# Computational notebook: a nanobody against a glutaredoxin domain

## Target and starting point

The target is a glutaredoxin domain-containing protein from a eukaryote. Glutaredoxins are small enzymes that use glutathione to reduce disulfide bonds. The binder is a nanobody, a single antibody domain that usually meets its target through three loops, CDR1, CDR2 and CDR3. Its residues are numbered sequentially along the chain shown, not by an antibody scheme. Both the complexes and the binding outcomes below are computed from models of the two proteins together; none of it is measured.

Target sequence: MGITASRSSGPRATMALSKAQAIVDANPVAIFSKTYCPYCTRVKKLFSQLGAKAKVVELDTEEDGDEIQNALAQMTGQRTVPNVFIGGKSIGGSDSTSALHSQGKLVPQLQAVKAL

Starting binder, the first template: QVQLVESGGGSVQAGGSLRLSCAASGKDYKIIVMGWFRQAPGKEREGVAALDGKTGSPYYADSVKGRFTVSLDNAKNTVYLQMNSLKPEDTALYYCAALAVSRRTRNYLDLGIYWGQGTQVTVSA

Here is the predicted structure of the unmutated complex.
């Protein structure tokens, strides 16, 4: 885990929390990702193969990526990527997303939010 | 696109006060958060104060709590930073920043952080 002792309070944290919340609220599917993460690539590929519309945020390329990641941990209890939201609700990471798909539950959820 | 214009910077002696203003303008946007950041020479930009547009709740850096107050005038789309009990270490270029949503098409949002050009605050001993 990162060693930077940046606190998650104050104006930068407020801006990042509001930004993360706005992204998940405004997009039927939001995927918080890092470009070098194999699990993130796997999740993005799954949504692409399904033809689903998804907003992808690559935290490692965002100036405020660390603050957004801290905000996601505060929102969901999960700091790790990928962090996947459908209809504004966290469904977890790569394992949780794959499990939903194998259970036949992912496509219906995507249809319900009109991501398909 | 959102345009932010700062004003109110200047020089003041330690212990003095200044009031910064940041007027937002543009078309087809909605501001979610407005805030103030500052950068002193040779240092990283730091957050000073922010105001949540939904709740009106203010947030401050520890170094300015009790001395600075952020507020919003909705009628003028203007955020203010009242800076009291100024210290030489408050010397910096002060930037207004806004998190704003500009276009909404079906299920997608175009979100960005917009910055002003900055206004200089100089506090002499």
């Amino acid at each position: 885990m990162g060693i930077t002792a940046s606190r998650s309070s104050g104006p930068r944290a407020t801006m990042a929390l509001s930004k993360a919340q706005a992204i998940v609220d405004a997009n039927p599917v939001a995927i918080f990702s890092k470009t070098y993460c194999p699990y993130c690539t796997r999740v993005k590929k799954l949504f692409s193969q399904l033809g689903a519309k998804a907003k992808v945020v690559e935290l490692d390329t965002e100036e405020d990526g660390d603050e957004i990641q801290n905000a996601l941990a505060q929102m969901t209890g999960q700091r790790t990527v990928p962090n996947v939201f459908i209809g504004g609700k966290s469904i977890g990471g790569s394992d949780s997303t794959s499990a939903l798909h194998s259970q036949g539950k992912l496509v219906p959820q995507l249809q319900a939010v009109k991501a398909l | 696109q959102v345009q932010l214009v700062e004003s109110g910077g200047g020089s003041v002696q330690a212990g003095g006060s200044l009031r910064l203003s940041c007027a937002a303008s543009g078309k087809d946007y909605k501001i979610i958060v407005m805030g103030w950041f500052r950068q002193a020479p040779g240092k990283e930009r730091e957050g000073v104060a922010a105001l949540d547009g939904k709740t009106g709740s203010p947030y401050y850096a520890d170094s300015v709590k009790g001395r600075f107050t952020v507020s919003l005038d909705n009628a003028k789309n203007t955020v203010y930073l009242q800076m009291n009990s100024l210290k030489p270490e408050d010397t910096a270029l002060y930037y207004c920043a806004a998190l704003a949503v500009s276009r909404r098409t079906r299920n997608y949002l175009d979100l960005g952080i917009y910055w002003g050009q900055g206004t200089q605050v100089t506090v002499s001993a």

The target surface in question lies mostly on helices near the start of its chain: Pro11, Arg12, Thr14, Met15, Ser18, Lys19, Ala22, Ile23 and Ala26. Loop residues Gly10, Asn27, Glu63 and Asp64 border it. It mixes small side chains, a few greasy ones and some charge. The starting binder has no reliable modelled placement here, so its contacts cannot be read with confidence.

## Round 1: p.Val33Ile and p.Tyr59Trp

Together, p.Val33Ile in CDR1 and p.Tyr59Trp in CDR2 are computed to be unfavorable, and the template stays as it is. Ile33 is slightly larger than valine and just as greasy; Trp59 exchanges one aromatic ring system for a bulkier one. Neither the old residues nor the new ones have a dependable position against the target, so contacts cannot explain the result.

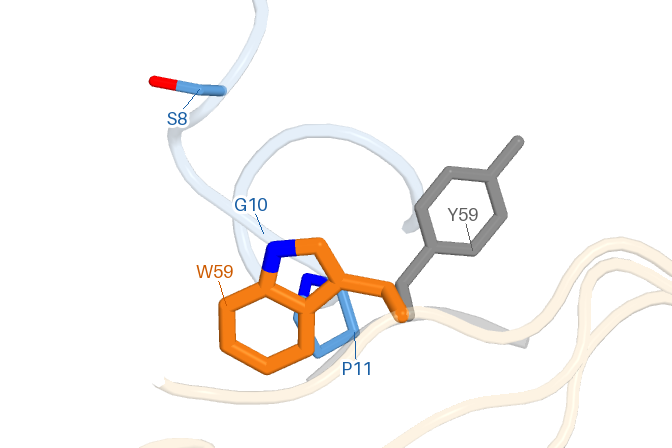
p.Tyr59Trp, old side chain gray and new one orange, with target residues Ser8, Gly10 and Pro11 in blue and the old binder laid onto the new pose. Dashes in these pictures mark polar contacts in a single prediction; only those that persist from model to model count as bonds in the text.

## Round 2: p.Asp52Asn and p.Tyr108Leu

The pair p.Asp52Asn in CDR2 and p.Tyr108Leu in CDR3 is predicted to be harmful, so neither edit is kept. Asn52 removes a negative charge but stays polar and similar in size. Leu108 gives up an aromatic ring and its hydroxyl. The binder is not reliably placed before or after, which leaves the cause open.

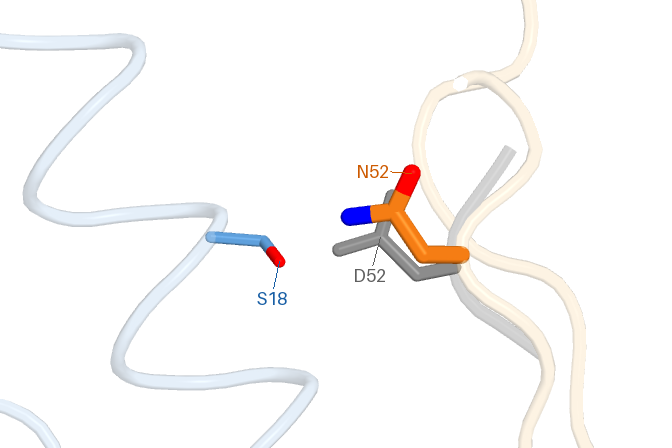
p.Asp52Asn, with target residue Ser18 drawn.

## Round 3: p.Tyr59Leu and p.Tyr108Ala

With p.Tyr59Leu in CDR2 and p.Tyr108Ala in CDR3, the outcome is again computed to be unfavorable, and the template is unchanged. Both edits delete a tyrosine: one leaves a greasy, flexible side chain, the other almost nothing. No trustworthy contact exists for either position, so the loss cannot be assigned to one of them.

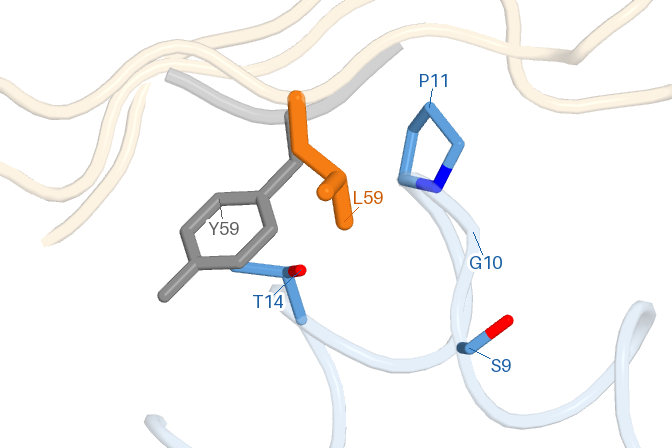
p.Tyr59Leu, with target residues Ser9, Gly10, Pro11 and Thr14 drawn.

## Round 4: p.Val33Ile and p.Asn107Met

Here p.Val33Ile returns in CDR1, now beside p.Asn107Met in CDR3, and the combination is predicted to be harmful. The template holds. Met107 replaces a polar side chain with a long, greasy one. The model still gives no settled interface, and the contacts say nothing about why the pair falls short.

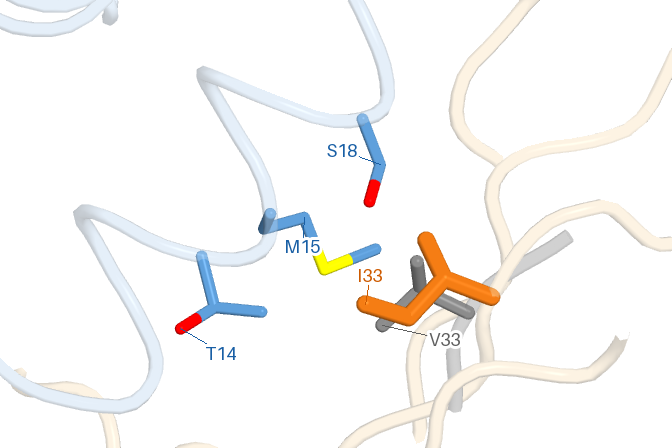
p.Val33Ile, with target residues Thr14, Met15 and Ser18 drawn.

## Round 5: p.Asp52Glu and p.Leu111Asn

Joining p.Asp52Glu in CDR2 to p.Leu111Asn in CDR3 is computed to be unfavorable, and both are set aside. Glu52 keeps the negative charge on a longer side chain, while Asn111 turns a greasy position polar. That second change might cost burial against a greasy patch, but without a confident placement this is only a guess.

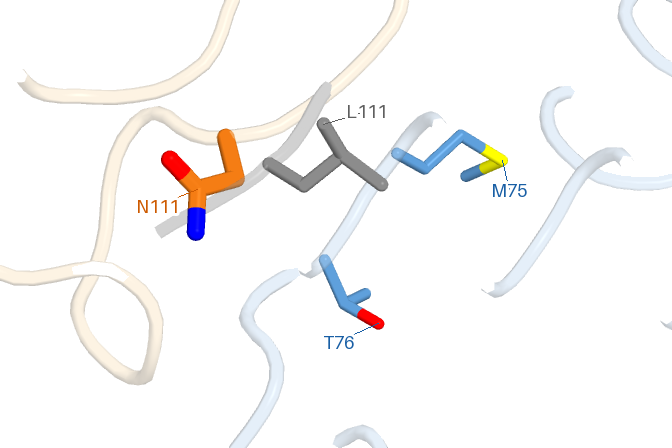
p.Leu111Asn, with target residues Met75 and Thr76 drawn and the old binder laid onto the new pose.

## Round 6: p.Leu99Phe and p.Leu111Val

Two CDR3 edits, p.Leu99Phe and p.Leu111Val, are together predicted to be harmful, so the template keeps both leucines. Phe99 is larger and aromatic; Val111 is shorter and branched. Both positions stay greasy, so a loss of greasy character is not the explanation. The uncertain pose offers no other.

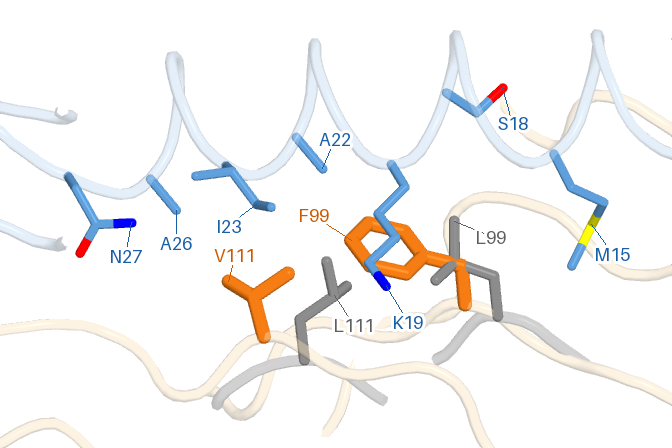
p.Leu99Phe and p.Leu111Val, with target residues Met15, Ser18, Lys19, Ala22, Ile23, Ala26 and Asn27 drawn.

## Round 7: p.Gly53Thr and p.Leu111Val

The combination of p.Gly53Thr in CDR2 and p.Leu111Val in CDR3 is computed to be highly favorable. Both edits enter the template, which now has a readable pose. Val111 nestles against the target's Ala22 and Ile23, while Thr53 makes no steady contact. A compact, greasy valine plausibly suits those two greasy neighbors. Still, the same valine was part of the unfavorable pair in round 6, and this pair is not separated, so the credit remains shared.

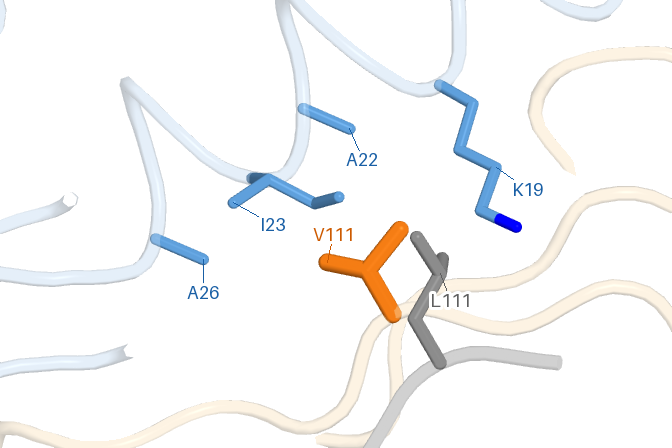
p.Leu111Val, with target residues Lys19, Ala22, Ile23 and Ala26 drawn.

## Round 8: p.Ala50Pro and p.Leu99Phe

Adding p.Ala50Pro in CDR2 and p.Leu99Phe in CDR3 is predicted to be severely harmful, and the template is retained. In it, Ala50 rests on the target's Pro11, and Leu99 lies against Ser18 and Lys19. With both replacements the confident pose disappears, taking those contacts with it. Each new side chain is bulkier than the old one, which may be more than the space allows, but the two effects cannot be told apart.

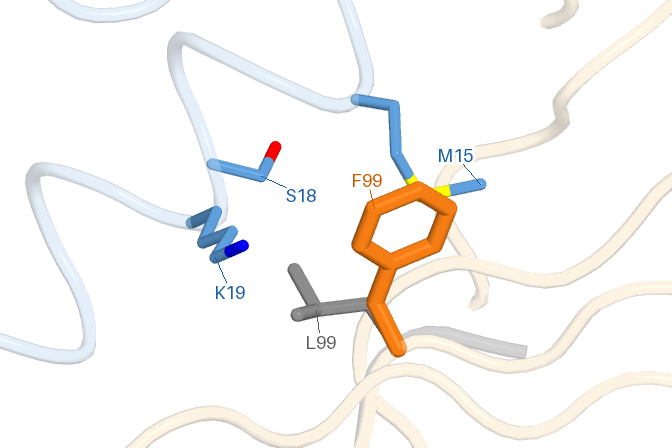
p.Leu99Phe, with target residues Met15, Ser18 and Lys19 drawn and the variant laid onto the template's pose.

## Round 9: p.Val101Phe and p.Leu109Phe

Placing two phenylalanines in CDR3, p.Val101Phe and p.Leu109Phe, is computed to be unfavorable; the template does not change. The contacts move in opposite directions. Val101 only grazes the target's Ala22, whereas Phe101 lies firmly on Ala22 and Ala26. Leu109 sits on Ala26, but Phe109 has just a slight touch on Asn27. The gain at 101 may not repay the loss at 109, where the larger ring perhaps fits less well.

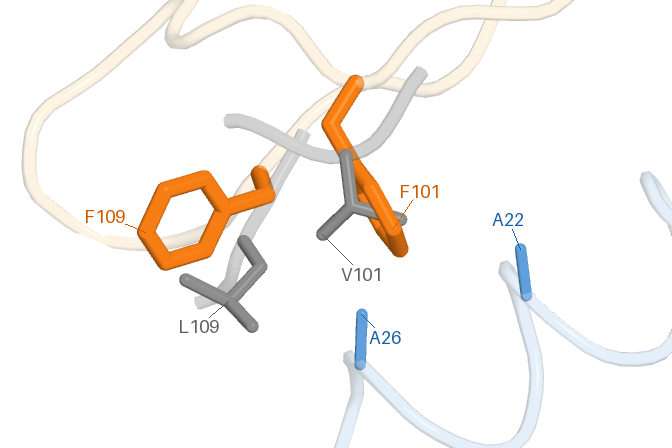
p.Val101Phe and p.Leu109Phe, with target residues Ala22 and Ala26 drawn.

## Round 10: p.Ile32Val and p.Leu99Asn

The pair p.Ile32Val in CDR1 and p.Leu99Asn in CDR3 is predicted to be very harmful, and neither edit is carried forward. Ile32 has only light contact with the target's Ser18 and Ala22, while Leu99 has a fuller one with Ser18 and Lys19. After the edits no reliable pose remains. Asn99 is polar and shorter, so it may fail to replace leucine's greasy contact; the small trim at 32 could also contribute.

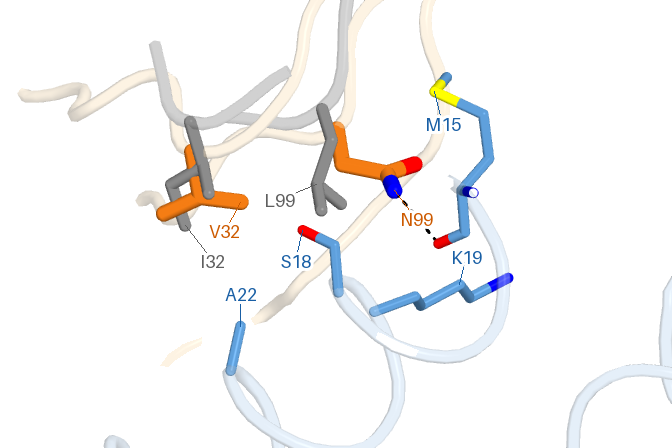
p.Leu99Asn and p.Ile32Val, with target residues Met15, Ser18, Lys19 and Ala22 drawn.

## Round 11: p.Val33Ile and p.Leu109Met

Combined, p.Val33Ile in CDR1 and p.Leu109Met in CDR3 are computed to be harmless, about level with the template, which stays in place. Val33 leans on the target's Met15; Ile33 reaches Ser18 as well. Met109 keeps leucine's contact with Ala26, and its backbone adds a hydrogen bond to Asn27. The unedited Val111 also gains contact with Lys19. Why these additions bring no predicted benefit is not evident from the contacts.

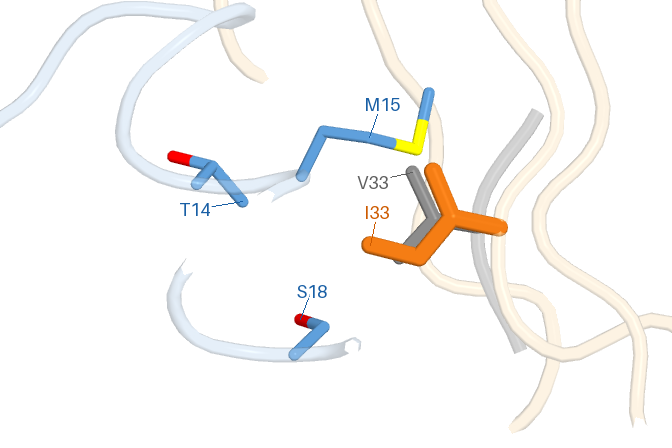
p.Val33Ile, with target residues Thr14, Met15 and Ser18 drawn.

## Round 12: p.Asp52Glu and p.Tyr59Ser

Two CDR2 edits, p.Asp52Glu and p.Tyr59Ser, are together predicted to be helpful, and both join the template. Asp52 has no steady partner, while Glu52 lightly touches the target's Thr14 and Ser18. Tyr59 lies on Thr14; Ser59 instead sits against Gly10 and forms a hydrogen bond to Thr14. A small polar side chain plausibly suits this small, polar corner. The share owed to each edit is unknown.

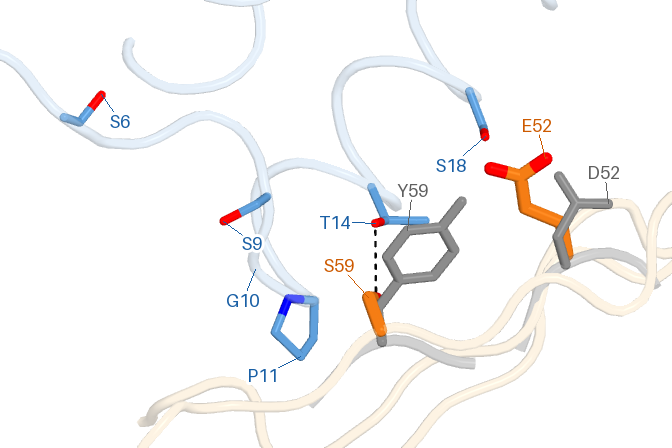
p.Tyr59Ser and p.Asp52Glu, with target residues Ser6, Ser9, Gly10, Pro11, Thr14 and Ser18 drawn.

## Round 13: p.Leu99Trp and p.Leu109Met

In CDR3, p.Leu99Trp with p.Leu109Met is computed to be strongly unfavorable, so the template keeps leucine at both positions. Leu99's contact with the target's Ser18 and Lys19 and Leu109's contact with Ala26 both vanish along with the confident pose. Since Met109 is harmless in round 11, the much bulkier Trp99 is the likelier culprit, though the template has changed since then and the pair is not split.

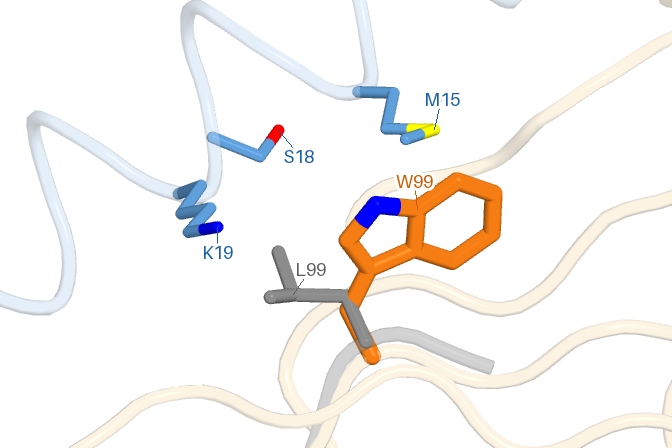
p.Leu99Trp, with target residues Met15, Ser18 and Lys19 drawn.

## Round 14: p.Leu99Tyr and p.Val111Gln

Another CDR3 pair, p.Leu99Tyr and p.Val111Gln, is predicted to be extremely harmful, and the template stands. It loses Leu99 from the target's Ser18 and Lys19, and Val111 from Ala22 and Ile23; no dependable pose replaces them. Both newcomers are larger and more polar than the residues they displace, which may suit these snug, greasy contacts poorly. Which edit does more damage is unresolved.

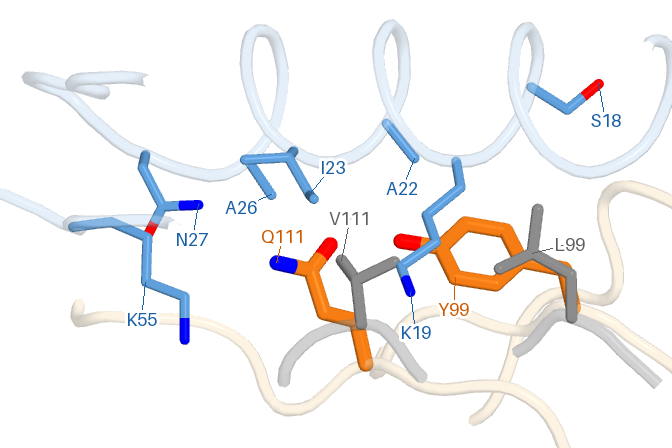
p.Val111Gln and p.Leu99Tyr, with target residues Ser18, Lys19, Ala22, Ile23, Ala26, Asn27 and Lys55 drawn.

## Round 15: p.Glu52Lys and p.Tyr108Ser

Last come p.Glu52Lys in CDR2 and p.Tyr108Ser in CDR3, computed to be favorable as a pair, and the template takes both. Glu52 only brushes the target's Thr14 and Ser18, whereas Lys52 settles more fully on Thr14, perhaps through its long carbon chain. Residue 108 has no steady target contact as tyrosine or as serine, so its part in the gain is unexplained.

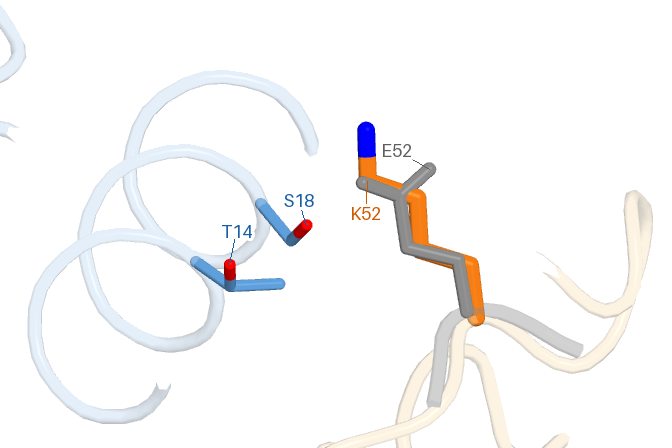
p.Glu52Lys, with target residues Thr14 and Ser18 drawn.

## The final template

The template after round 15 is the best design overall, predicted to be far more favorable than the start. It carries Lys52, Thr53, Ser59, Ser108 and Val111, and its modelled interface is confident.

Final binder: QVQLVESGGGSVQAGGSLRLSCAASGKDYKIIVMGWFRQAPGKEREGVAALKTKTGSPSYADSVKGRFTVSLDNAKNTVYLQMNSLKPEDTALYYCAALAVSRRTRNSLDVGIYWGQGTQVTVSA

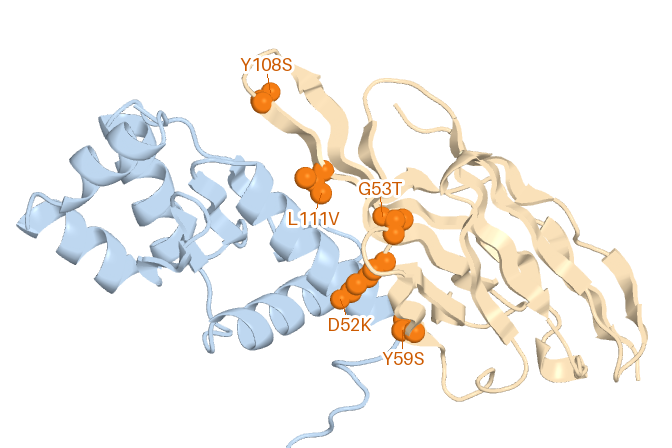
The whole final complex, with the target pale blue, the binder pale orange and the side chains that differ from the start shown as orange spheres.

## What this target wants from a binder

The predictions favor a compact, mostly greasy CDR3 along the target's helical surface. Leu99 covers Ser18 and Lys19, Val111 meets Ala22 and Ile23, Leu109 sits on Ala26, and Ile113 reaches Met15 and Lys19. Position 99 looks the least tolerant: phenylalanine, tryptophan, tyrosine and asparagine all fare badly there, though always beside a second edit. At 111, valine appears in the best design, while asparagine and glutamine occur only in unfavorable pairs. At 109, leucine or methionine seems workable, and phenylalanine less promising.

Around these contacts, small or medium side chains do well. Val33 rests on Met15, Ala50 on Pro11, and the framework residue Phe37 on Arg12 and Met15. Isoleucine at 33 adds contact without a predicted gain, and proline at 50 is best avoided, with the caution that it was tried only alongside Phe99.

Near Thr14, the predictions favor a different chemistry: a small polar serine at 59 that can hydrogen-bond, and a long lysine at 52. Tryptophan and leucine at 59 appear only in unfavorable pairs, all from before the pose became readable. Positions 53 and 108 changed on the way to the best design without gaining steady contacts, so their value remains uncertain. The broad lesson is to match side chain size and polarity to each small patch, since added bulk or added contact does not by itself improve the predicted outcome.